Designing a nanobody against a glycolipid transfer protein domain

The target is a glycolipid transfer protein domain-containing protein from the nematode family Panagrolaimidae.

Target sequence: MSADSFQIESVIKHFEECLHEENDIDLMTYVRAYEELSRLFNILGIIFSFVESDVKEKREILKQLYQQDSQSYKSVNSMVEYEIVPGQKPKQIGCRTLLRLHRALEFLILFVEDVHRSKPEDNISELFRDAYEKSLSQHHGWLIRKTVQLASHAVPSRDFLIKVIFAHGEEPTPEQLESVACKFVKVVQDVYDRVQLIYADNKLLNLP

Starting nanobody: EVQLVESGGGLVQAGGSLRLSCVASGITLENSIMAWYRQPPGNERDWVATILAIFTLYADSVKGRFTVSRDNAKNTLYLQMNSLEPEDTATYYCWDVWRDIWGQGTLVTVSS

This is the structural model for those sequences.
């Protein structure tokens, strides 16, 4: 296994860990899971490396906030309580940062599930565009949407994605693929839904 | 701090050529979505060209005349403008599309 091998099991494990407290998300465990998860953007190809770089910057912001005030940034709920104090709106940096990771997570859930469910004859570029249109595109301006549309034609083959995402570069059995993919989608959807609810309840879904 | 600094503007006769430069600091242009925009006098900014990795896009009005390129070693974005027309007179801006960061602009004046 090289340093470039995607470790889906690590993502599953750390996202499961961040769900331990009911109705909350442990922030640093979320960040740890996302460190591995964001490597999927490199797997999608060199032209998406700007996304991984941007996601890395956002993870570092959350880490720095935690290092400066571990009690306030222990969890998503504690971060929200701390940052929504009247007069602090321009400084909701943690909430804004996490929102961007949250939006990207929706795309990743849709795309990874579509790849998992795909057939050998399916056009991966179309699956990528469909997942994007159902999620991230609503948050992007015209030029970003056009650029992503063009870049989608450079997404790797289905066979490569199946092996690299789910099986460490090896051919999976149908049983291995189904098991790991279902675990991934279930846990990441649970994490997504929990952050979505916290943000909706606090009017944070449209932060700039 | 991320900064974009344009240069290379000036006065040129119609039919002439200019090359604009945009030097970046604080980011690596190789992995960025970069664009050129222009603002004609008294008008809004108009999109000119975009580059991401090997992909380039052009506005219809400049297609075939303008070429966007990048020098990764110098962390510099270029706009080669050929067959200039008076309608190309504008302040030209480079823009980091994803980070929403603009340069200060460089003025190009194309005389008849």

The site spans two largely helical stretches of the target, I46 to K58 and H140 to A154, mixing hydrophobic side chains with polar ones such as S49, D54 and E57. Numbering is sequential along each chain, not by an antibody scheme. All structures are modelled, and every verdict on binding is a prediction drawn from them, not a measurement. Each design makes replacements in the binder and is compared with the incumbent, the best design so far.

1. Problem: What do L52R in CDR2 and R99Q in CDR3 do to the starting nanobody? Solution: The predicted effect is strongly negative, and both are dropped. Binder L52 originally packs against target F50 and T147, while R99 forms a salt bridge with target E57. No reliable pose emerges. Burying arginine's charge in a hydrophobic patch is a plausible cause.

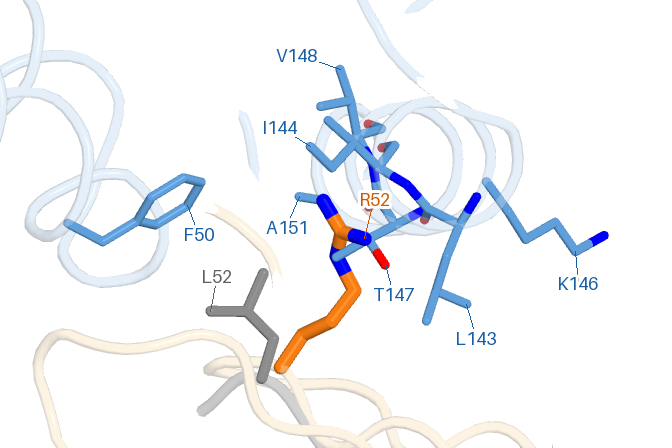
L52R overlaid on the earlier pose near target F50 and T147, with old side chains gray, new ones orange and target residues blue. In every panel, a dashed line is a polar contact in that particular model; a bond that most other predictions lack is treated as absent in the text.

2. Problem: How do F55L and L57M in CDR2 fare? Solution: Their predicted effect is positive, giving a new incumbent. Binder position 55 moves from target I47 to L150 and A151. M57 keeps target K146 and L150 and adds T147, perhaps because its flexible chain reaches farther along the helix. Binder T50 loosens from target L143.

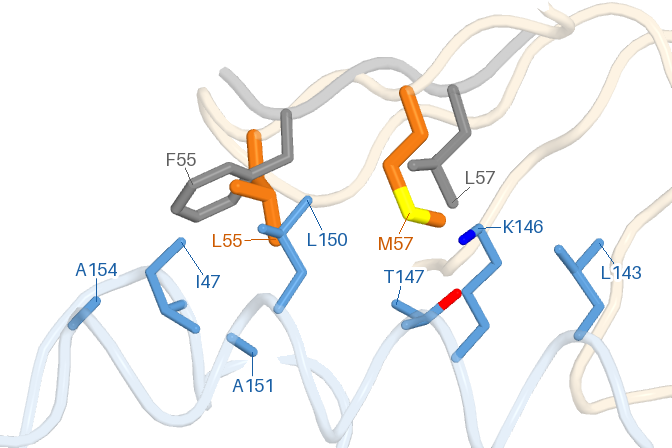
F55L and L57M with target I47, K146, T147, L150 and A151.

3. Problem: What follows from A53M, M57S and R99G? Solution: The design is set aside with a strongly negative predicted effect. It alters binder residues touching target I47, the K146 to L150 stretch and E57, and the model cannot place it confidently. Serine is probably too short to replace methionine's packing, though any of the three could be responsible.

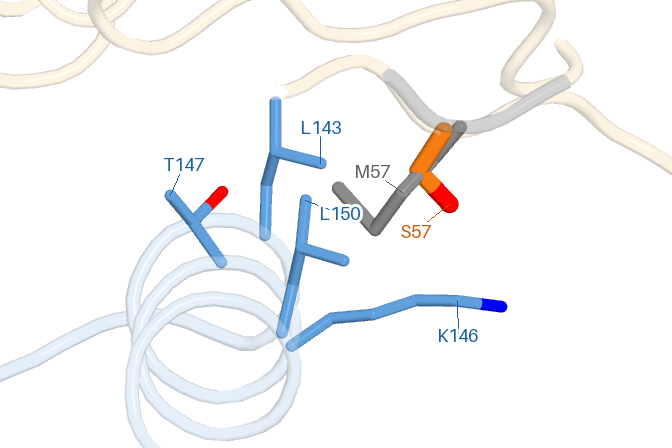
M57S with target K146, T147 and L150.

4. Problem: What happens with T50I, L52V and L55P, all in CDR2? Solution: The prediction is sharply negative, so the incumbent stays. Its T50 only grazes the target, but L52 packs on target I47, F50 and T147, and L55 on L150 and A151. The new pose is uncertain. Valine may fall short, and proline may distort the loop.

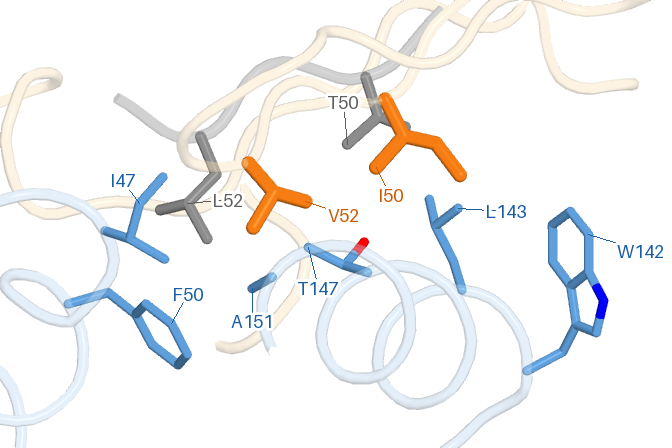
L52V and T50I overlaid on the earlier pose near target I47, F50, L143 and T147.

5. Problem: How does L52G work alongside A53V? Solution: Again the predicted effect is strongly negative, and neither is kept. No dependable pose is found. Glycine removes the side chain that bridges both target stretches, while valine might crowd target I47, where binder A53 rests.

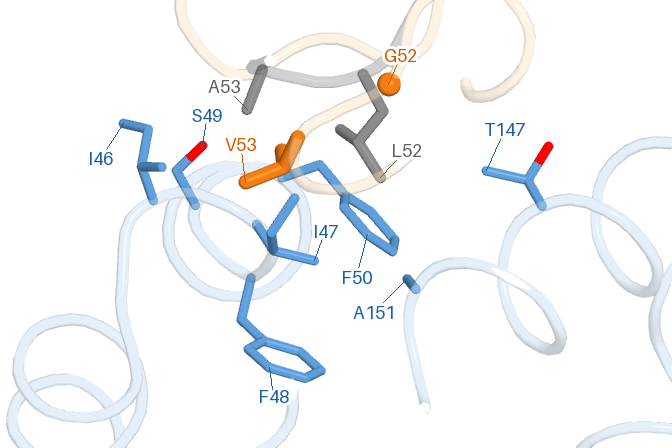
L52G and A53V overlaid on the earlier pose near target I47, F50 and T147.

6. Problem: What comes of I33F in CDR1 with L55F and W98F? Solution: A large negative predicted effect rules the design out. Binder position 33 trades target F50 for I144, and position 55 trades L150 for A154. F98 retains target F50 and I144 but loses H140 and D54, since phenylalanine is smaller and lacks tryptophan's hydrogen-bonding NH. Binder V97 also leaves target L143.

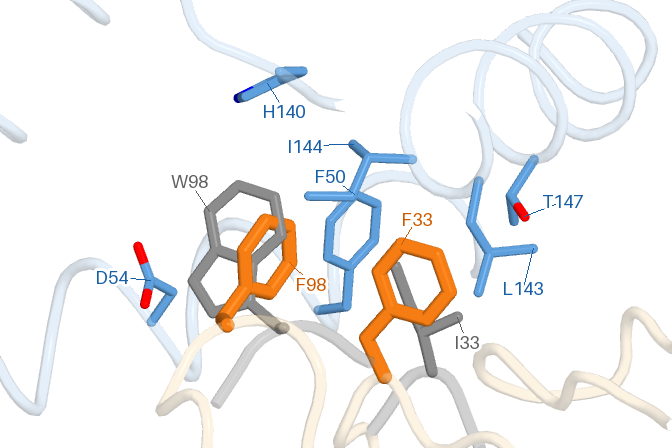
W98F and I33F with target F50, D54, H140, I144 and T147.

7. Problem: What is the effect of T56V in CDR2 with W95F in CDR3? Solution: It is predicted to be positive, and this design becomes the incumbent. Binder T56 previously brushes target L150, and W95 packs on target L143. Neither new residue makes a lasting target contact, so the contacts do not explain the gain.

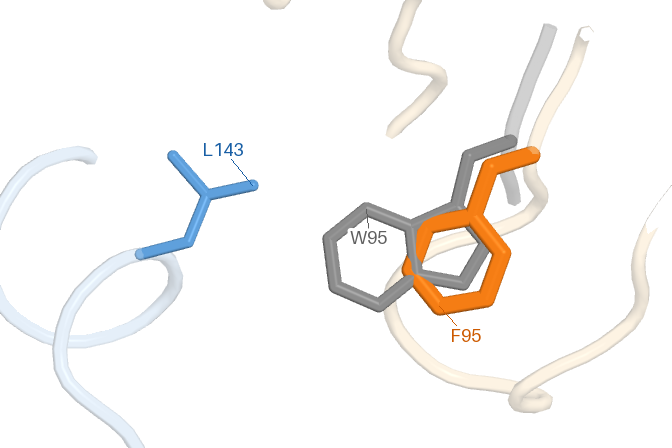
W95F with target L143.

8. Problem: What if L55F and M57L restore the original residues there? Solution: The predicted effect is strongly negative, so L55 and M57 remain. Binder F55 keeps target I47 and L150 but exchanges A151 for A154, while L57 loses target T147. Branched leucine may cover this helix less well than methionine.

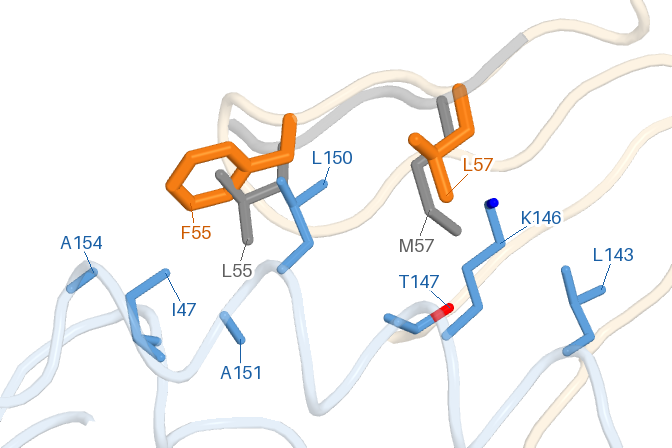
L55F and M57L with target I47, T147, L150, A151 and A154.

9. Problem: How do L29I, I33N and W98F combine? Solution: They are discarded on a heavily negative prediction. The model settles on no convincing pose. Binder L29 has no steady target contact to lose, whereas I33 and W98 both pack on target F50, making their replacements the likelier causes.

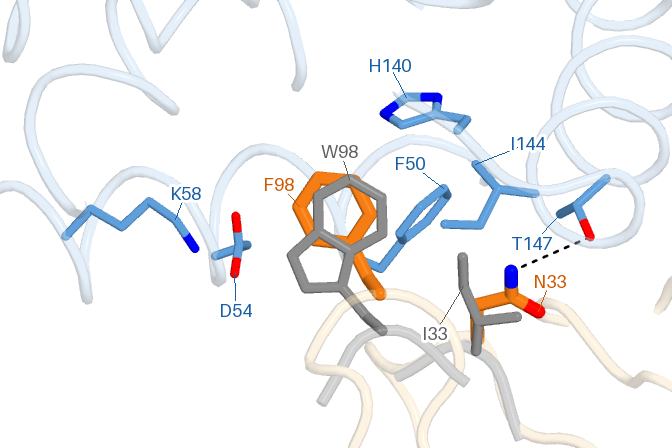
W98F and I33N with target F50, D54, H140, I144 and T147.

10. Problem: Where do I33L and M57L lead? Solution: The predicted effect is strongly negative, leaving the incumbent in place. Both positions lose target T147, and position 57 also loses K146. Binder N31 loses its hydrogen bond to target S49, and binder A53 leaves target I47. Shape seems to matter here, beyond hydrophobicity.

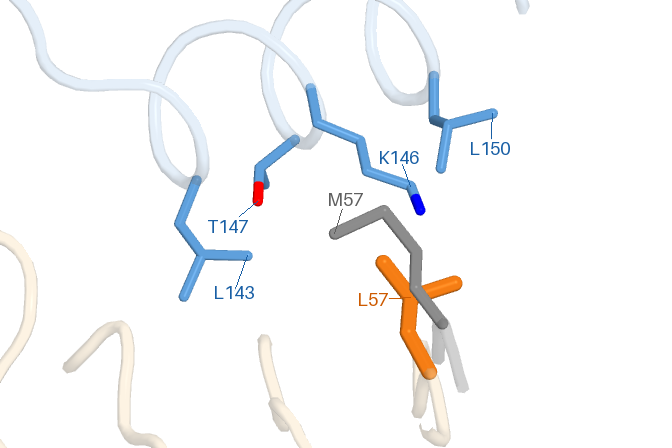
M57L with target K146, T147 and L150.

11. Problem: What do A53N, V56D and R99S do together? Solution: Their predicted effect is negative, and none carries forward. Binder N53 keeps target I47 but loses I46, S99 gives up the salt bridge to target E57, and D56 makes no steady contact. Binder L52 gains target I47, which apparently cannot compensate. A polar amide may suit the two isoleucines poorly.

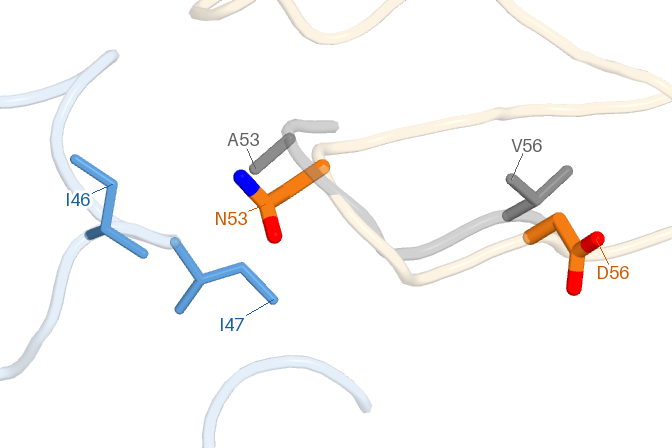
A53N and V56D with target I46 and I47.

12. Problem: How does N31Q pair with W98Y? Solution: The pair is rejected, its predicted effect strongly negative. Binder Q31 merely skims the target, without the hydrogen bond to S49. Y98 packs on target D54 and I144 but loses F50, H140 and the hydrogen bond to D54. Tyrosine's hydroxyl seems badly placed to stand in for the indole NH.

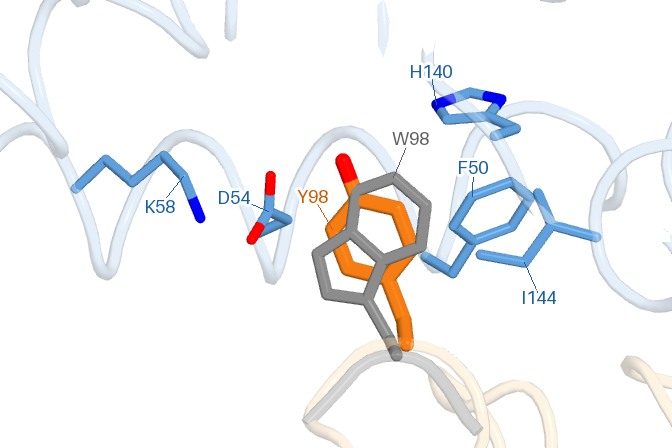
W98Y with target F50, D54, H140 and I144.

13. Problem: What results from N31L, L52F and L55F? Solution: A positive predicted effect makes this the incumbent. Binder F52 keeps target F50 and T147 and adds I47 and A151, suggesting that its ring fills the space between the helices. F55 trades target I47 for A154, and L31 gives up the hydrogen bond to target S49 for light contact. Binder T50 regains target L143, while A53 leaves target I47. The credit cannot be divided, but F55 is compatible with a gain when F52 and M57 accompany it.

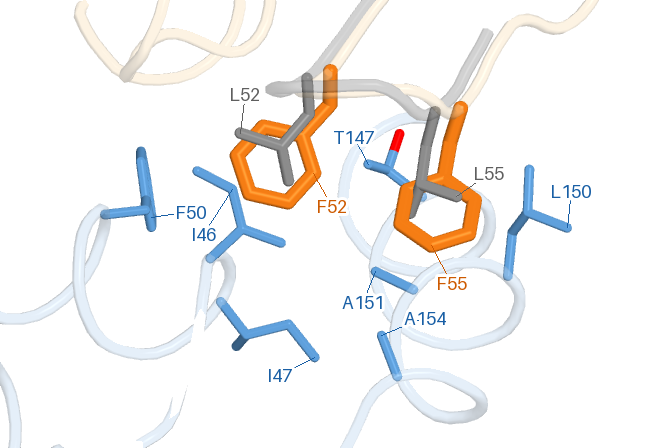
L52F and L55F with target I47, F50, T147, L150, A151 and A154.

14. Problem: How do L31N and I33N change matters? Solution: The predicted effect is strongly negative, so L31 and I33 stay. Binder N31 does not recover its bond to target S49. N33 hydrogen-bonds to target T147 but stops packing on it and on F50. Binder F55 loses target A151, M57 loses T147, and A53 slides from I46 to I47. The new bond seems a poor exchange for hydrophobic packing.

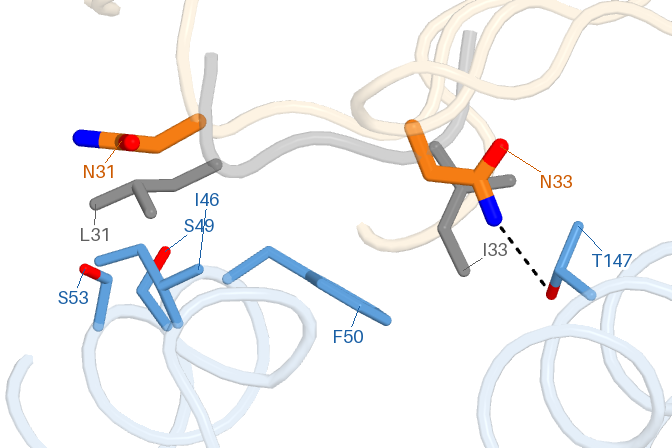
I33N and L31N with target S49, F50 and T147.

15. Problem: What about E30N with R99L? Solution: The predicted effect is neutral, and the incumbent stands. Binder position 30 grazes target I46 either way, while L99 loses the salt bridge to target E57. That bridge therefore looks dispensable, unless N30 offsets its loss.

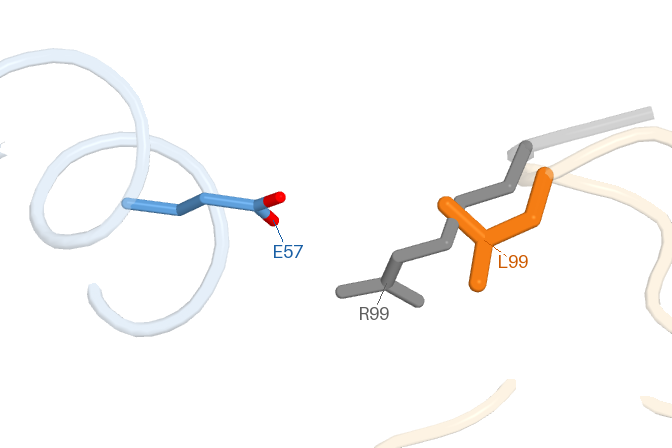
R99L with target E57.

16. Problem: How do M57L and W98F perform together? Solution: The prediction is strongly negative, and neither is adopted. Binder L57 again loses target T147. F98 still packs on target F50, D54 and I144, but lacks the H140 contact and the hydrogen bond to D54. Either loss, or both, could explain the decline.

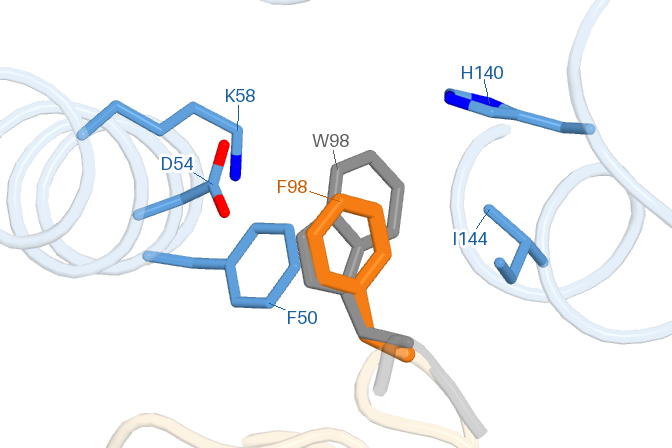
W98F with target F50, D54, H140 and I144.

The best overall is design 13, with a confidently modelled interface and predicted binding far better than the start. It carries N31L, L52F, T56V, L57M and W95F, with position 55 back at phenylalanine.

Final nanobody: EVQLVESGGGLVQAGGSLRLSCVASGITLELSIMAWYRQPPGNERDWVATIFAIFVMYADSVKGRFTVSRDNAKNTLYLQMNSLEPEDTATYYCFDVWRDIWGQGTLVTVSS

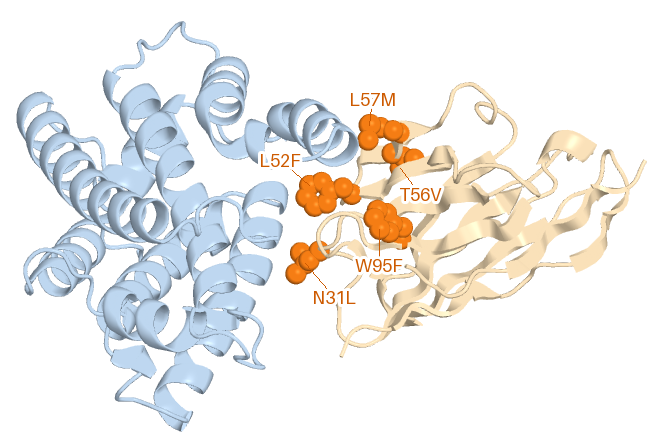
The final complex, with the target pale blue, the binder pale orange and side chains that differ from the start as orange spheres.

For this target, the predictions favor close hydrophobic packing around its F50 and T147: isoleucine at binder position 33, phenylalanine at 52 and flexible methionine at 57. They also favor tryptophan at 98, which combines broad packing with a hydrogen bond to target D54. Binder position 55 takes leucine or phenylalanine against target L150 and A151, depending on its neighbors, and small A53 suits target I46. Binder W47, T50 and V97 cover target L143, although W47 and V97 are never varied. The polar contacts to target S49 and E57 appear optional.

The predictions argue against smaller or charged residues at binder position 52, leucine or serine at 57, smaller aromatics at 98, and asparagine, leucine or phenylalanine at 33. Every design combines replacements, so these preferences are inferred from patterns rather than isolated effects.